Nanobody variants against a Phyllobacteriaceae phosphoglycerate mutase

The target is phosphoglycerate mutase from Phyllobacteriaceae, possibly a single domain of it: MRHAEALTESPTGDDFGRPLSPRGQEGATRIGNAMARFGWLPQRVLVSSAARTRQTWDLLKPAIESPELDCSIEERLYSATAGRVLDMIRESADAVNAVAIIGHNPSMHELALRLASESSDPAAFNLLRQKFPPAGIVRLEFEGSWQTLNPFEARLTHFLRPQDIAE

The starting nanobody, numbered sequentially along its chain, is: DVQLVESGGGLVQPGGSLRLSCAASESVFNDDFSAWYRQGPGEQRELVAVIVRKDRIGYADSVKGRFTISRDNAKNMVYLLMSNLRPEDTAVYYCNRDMDAPWGQGTQVTVSS

All structures here are computed, and each change in binding reflects a model's assessment of the predicted interface rather than a measurement.

The first variant combines Phe33Gln in CDR1 with Met99Tyr in CDR3, and predicted affinity decreases relative to the starting design, which remains the reference. The binder's Phe33 lies against the target's Glu110, Leu113 and Arg114, while Met99 nestles among Ala82, Gly83, Leu86 and Arg114 and forms a backbone hydrogen bond with Gly83. After the swaps, the nanobody sits differently. Gln33 only grazes the surface, and Tyr99 lies against the target's His109, Leu113 and Arg129, hydrogen bonding to Glu110 and Arg129. The new contacts apparently do not make up for the original nonpolar packing, though the two swaps cannot be judged separately.

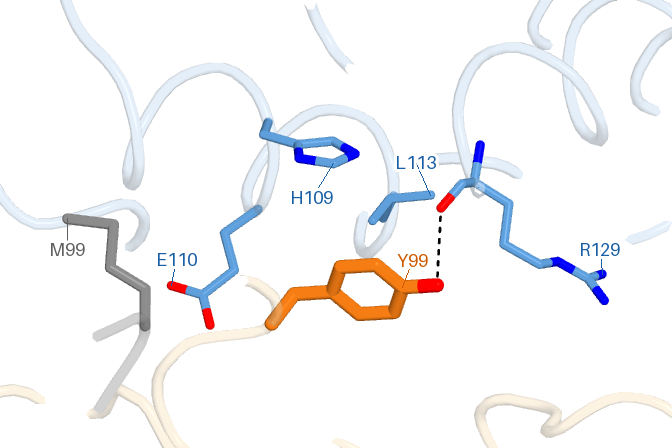
Met99Tyr near the target's His109, Glu110, Leu113 and Arg129, with the old binder laid onto the new pose, the old side chain gray, the new one orange and target residues blue. The close-ups each come from a single predicted structure, whose polar contacts are dashed; the discussion ignores those that don't recur across predictions.

With Asp32Glu and Phe33Glu together in CDR1, the design comes out far behind in the prediction. In the reference, Asp32 rests on the target's Phe152 beside the Phe33 patch, but the variant cannot be placed reliably. A carboxylate at position 33 would replace an aromatic ring next to the target's Leu113 and acidic Glu110, a plausible source of trouble.

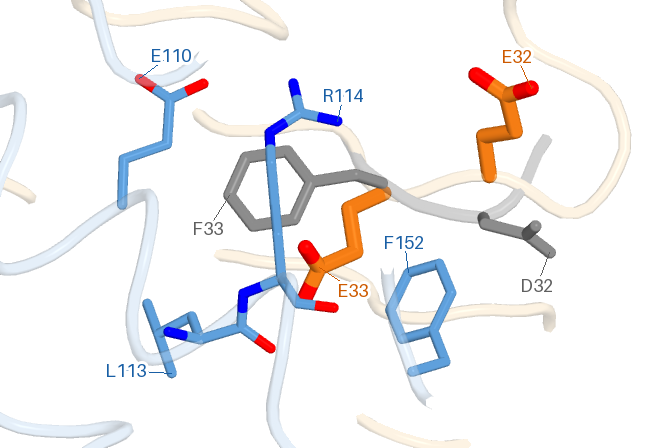
Phe33Glu and Asp32Glu laid onto the earlier pose, with the target's Glu110, Leu113, Arg114 and Phe152.

Arg97Leu and Asp100Asn, both in CDR3, give a variant that is expected to be a stronger binder, and it becomes the reference. Position 97 only brushes the target's Arg114, before and after. Asp100 sat close to the target's Asp87, whereas the neutral Asn100 lightly touches Gly83 and Arg84. Relief of that like-charge repulsion is a likely explanation, although this pair alone cannot establish it.

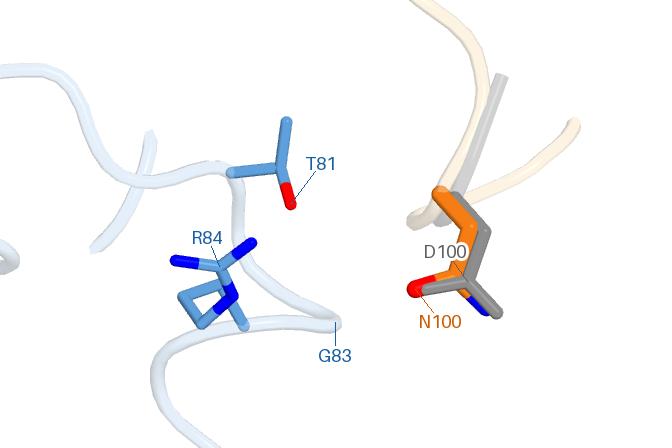
Asp100Asn beside the target's Thr81, Gly83 and Arg84.

Leu97Tyr lowers predicted affinity and is set aside. The binder gains a hydrogen bond from the backbone of Tyr97 to the target's Arg114, and Asn100 settles against Gly83, but Met99 loses its packing on the target's Leu86 and Pro151. The bulky ring may shift CDR3 enough to loosen the methionine.

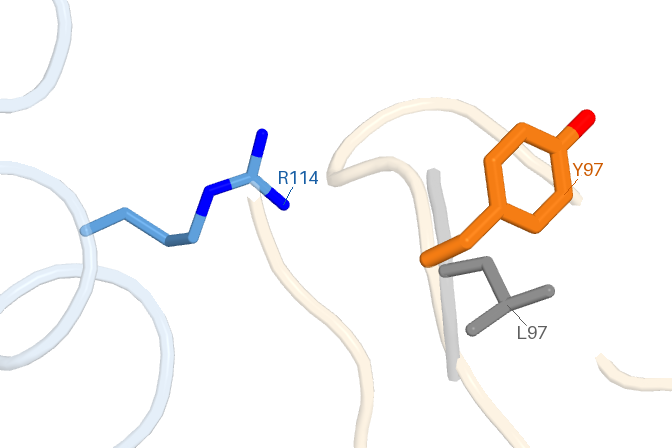
Leu97Tyr next to the target's Arg114.

Tyr59Pro, in CDR2, leaves the prediction about level, so the reference stays. Tyr59 only skimmed the target's Arg129 and Gln130. The backbone of Pro59 accepts a hydrogen bond from Arg129, the binder's Val50 packs against that same arginine, and its Asp61 engages Gln130. Meanwhile, the salt bridge from framework Glu46 to the target's Arg2 disappears, so gains and losses may cancel.

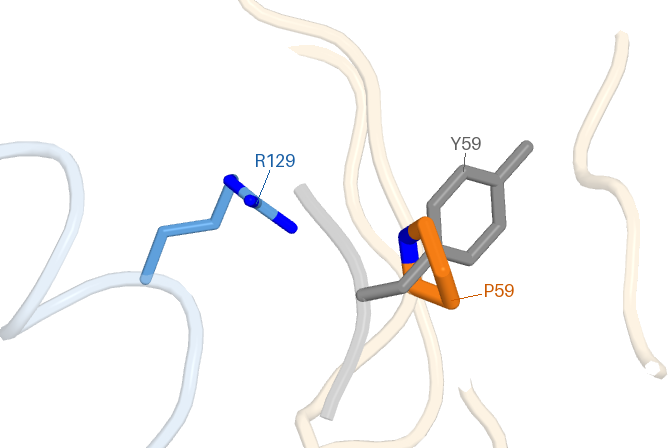
Tyr59Pro next to the target's Arg129.

A variant carrying Phe33Trp, Leu97Pro and Ala101Tyr is far inferior by the score and has no dependable pose. Ala101 had no steady contact with the target, and Leu97 very little. Tryptophan could be too large for the Phe33 site, or proline could distort CDR3, but the three swaps cannot be disentangled.

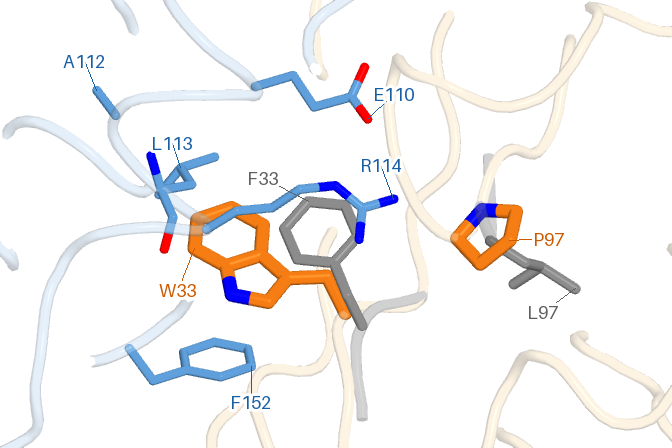
Phe33Trp and Leu97Pro laid onto the earlier pose, with the target's Glu110, Ala112, Leu113, Arg114 and Phe152.

With Arg56Ile in CDR2, predicted affinity increases, and this variant takes over as the reference. Arg56 hydrogen bonded to the backbone of the target's Ser117 and lay against Phe125, while Ile56 makes only light contact with Phe125 and Arg129. The gains appear nearby, where the binder's Arg53 now hydrogen bonds to the backbone of the target's Ala116 and packs against Glu118. Removing one arginine may free this stretch of the target for the other.

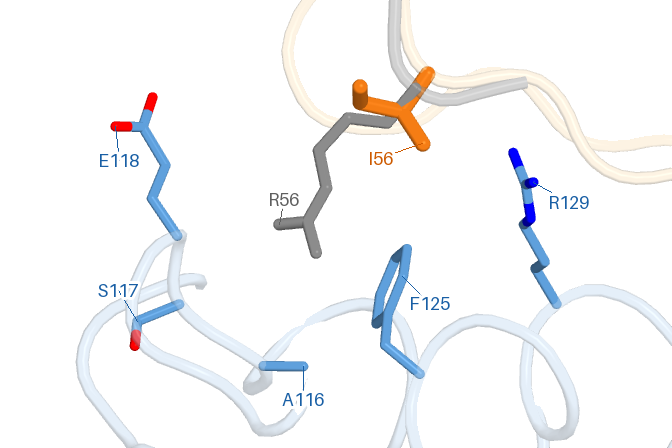
Arg56Ile among the target's Ala116, Ser117, Glu118, Phe125 and Arg129.

Phe33Arg on its own is expected to be a much weaker binder, with no reliable placement on the target. This variant isolates position 33. Arginine could in principle pair with the target's Glu110, but it would also bring positive charge toward Arg114 and remove the ring that covers Leu113. The site seems to suit a nonpolar face of about phenylalanine's size.

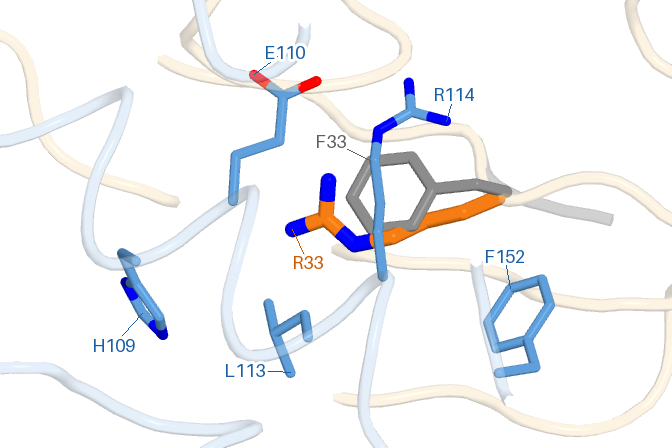
Phe33Arg laid onto the earlier pose, with the target's His109, Glu110, Leu113, Arg114 and Phe152.

Asp31Thr, Arg53Asn and Gly58Tyr together fall far behind in the prediction, and the pose is uncertain. The binder's Asp31 had no lasting contact, but Arg53 reached the target's Ala116, Glu118 and Phe152, which a short asparagine probably cannot do. Gly58 lies at the edge of the target's Arg129, where a tyrosine may not fit. Either swap could account for the drop.

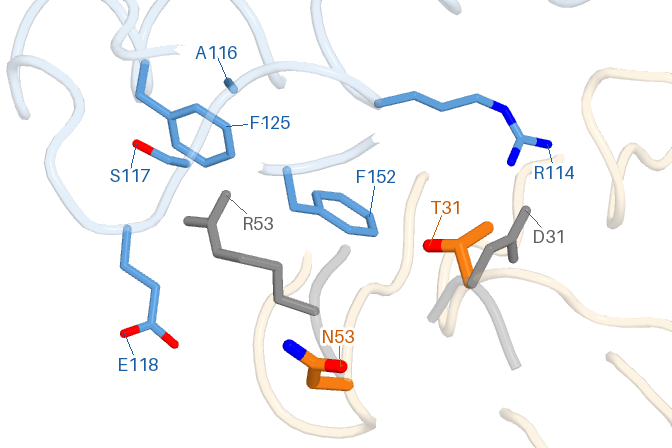
Arg53Asn and Asp31Thr laid onto the earlier pose, with the target's Arg114, Ala116, Ser117, Glu118, Phe125 and Phe152.

Leu97Arg restores the starting residue and leaves predicted affinity essentially unchanged, so the reference keeps leucine. The light touch on the target's Arg114 becomes a hydrogen bond from the binder's backbone, without evident benefit. Since leucine and arginine perform alike here, Asp100Asn probably supplied the earlier CDR3 gain.

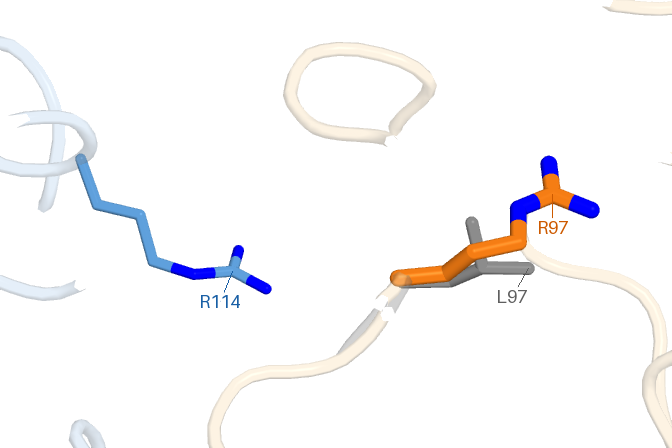
Leu97Arg next to the target's Arg114.

The combination of Ile57Leu, Gly58Asn and Asn100Arg brings a large decrease in predicted affinity. Arg100 forms a salt bridge with the target's Asp87 but also approaches the like-charged Arg90. In CDR2, Asn58 packs against and hydrogen bonds to the target's Arg129, while position 57 loses its own backbone bond to that residue. Elsewhere, the binder's Glu46 lets go of Arg2 and Asn105, and Met99 leaves Leu86. These scattered losses seem to outweigh the new bonds.

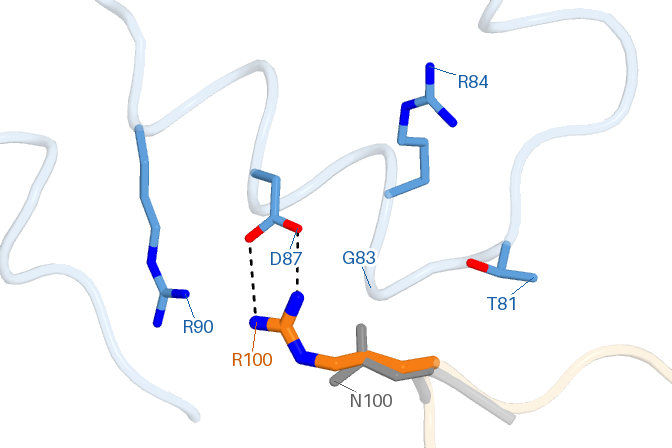
Asn100Arg with the target's Thr81, Gly83, Arg84, Asp87 and Arg90.

Asp31Gln, in CDR1, is about even with the reference by the score and is not kept. Neither residue holds a steady contact with the target. The backbone of the binder's Leu97 gains a hydrogen bond to Arg114 and that of Met99 loses one to Thr81, which looks like a minor exchange.

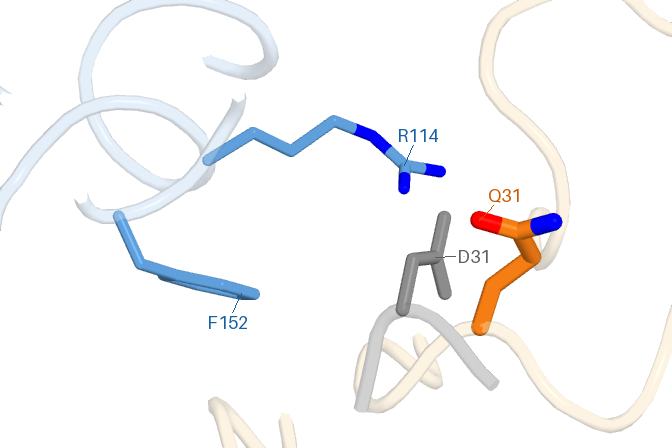
Asp31Gln shown with the target's Arg114 and Phe152.

Asp32Tyr, Asp55Asn and Asn100Asp yield a variant that is expected to bind more weakly. Tyr32 gives up the contact that Asp32 made with the target's Phe152, position 55 stays out of contact, and Asp100 again puts negative charge beside the target's Asp87. The result fits the proposed repulsion, though the lost packing may also contribute.

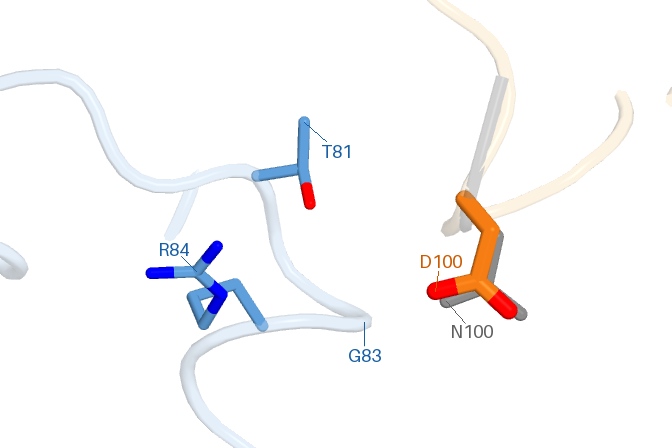
Asn100Asp beside the target's Thr81, Gly83 and Arg84.

Pairing Gly58Tyr with Leu97Asp makes the design far inferior by the score, with no trustworthy pose. The original residues only grazed the target's Arg129 and Arg114, respectively, so lost contacts explain little. Both variants containing Tyr58 lack a settled pose, which suggests crowding near Arg129, but that swap is never tested alone.

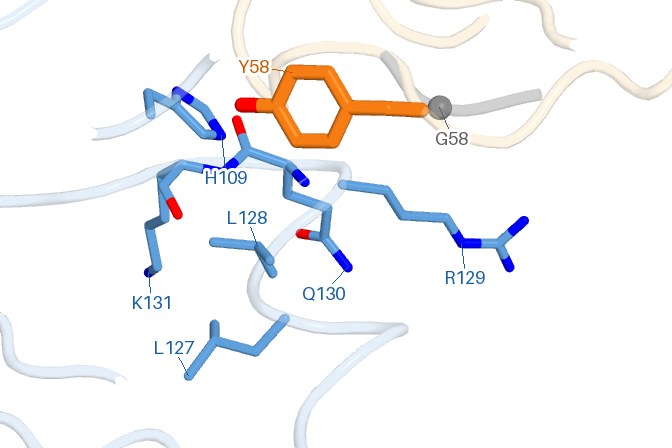
Gly58Tyr laid onto the earlier pose, with the target's His109, Leu127, Leu128, Arg129, Gln130 and Lys131.

With Asp31Glu, Asn96Gln and Leu97Glu, the design comes out ahead in the prediction and becomes the reference. Glu31 remains without steady contact. Gln96 gives up the hydrogen bonds that Asn96 made to the target's Glu110 and Arg114, but framework Tyr37 now bonds to Glu110, and the backbone of Glu97 to Arg114. Negative charge near that arginine may help, although no salt bridge appears. The same backbone bond occurs in variants that do not improve, and no single swap can take the credit.

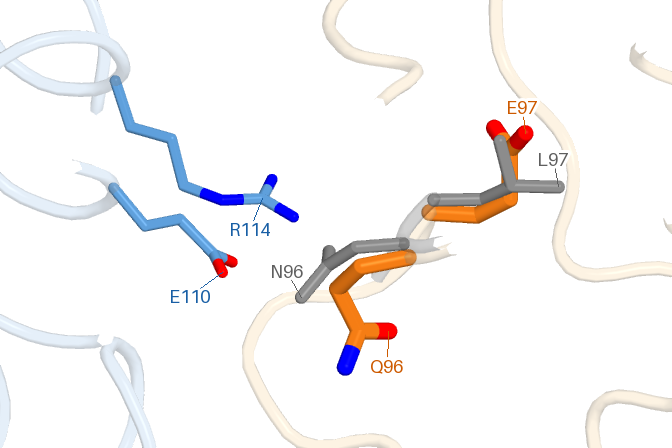
Asn96Gln and Leu97Glu with the target's Glu110 and Arg114.

This last reference is the best design overall, with a confidently modelled interface and a predicted affinity far above that of the start. It carries Asp31Glu, Arg56Ile, Asn96Gln, Arg97Glu and Asp100Asn.

Its sequence is: DVQLVESGGGLVQPGGSLRLSCAASESVFNEDFSAWYRQGPGEQRELVAVIVRKDIIGYADSVKGRFTISRDNAKNMVYLLMSNLRPEDTAVYYCQEDMNAPWGQGTQVTVSS

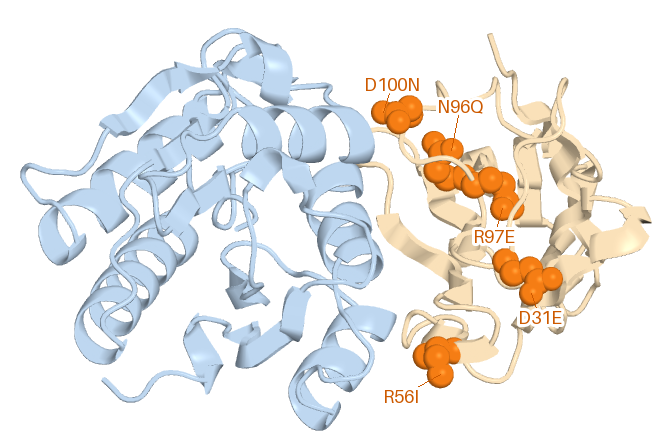
The final complex, with the target pale blue, the binder pale orange and the side chains that differ from the start as orange spheres.

Against this target, the predictions favor keeping the binder's Phe33 against the Glu110 and Arg114 helix, and the flexible, nonpolar Met99 among Ala82, Gly83, Leu86 and Pro151. In CDR2, they favor nonpolar Val50, Val52 and Ile56 over the target's Leu113, Phe125 and Phe152, a long Arg53 reaching Ala116 and Glu118, and a backbone bond from Ile57 to Arg129. Asp32 also rests on Phe152. The framework contributes throughout: Gln44 and Glu46 make polar contacts with the target's Arg2, Tyr37 bonds to Glu110, Leu47 covers His109, and Tyr37, Arg45 and Trp103 surround Pro106.

The predictions also favor a neutral residue at binder position 100, near the target's Asp87 and Arg90, while positions 31 and 59 tolerate the swaps tested alone. They disfavor arginine at 33 and tyrosine at 97 and, on less direct evidence, other replacements of Phe33 and anything larger than glycine at 58. A new hydrogen bond or salt bridge is not enough in these predictions when it comes at the cost of the Met99 packing or the framework's hold on Arg2.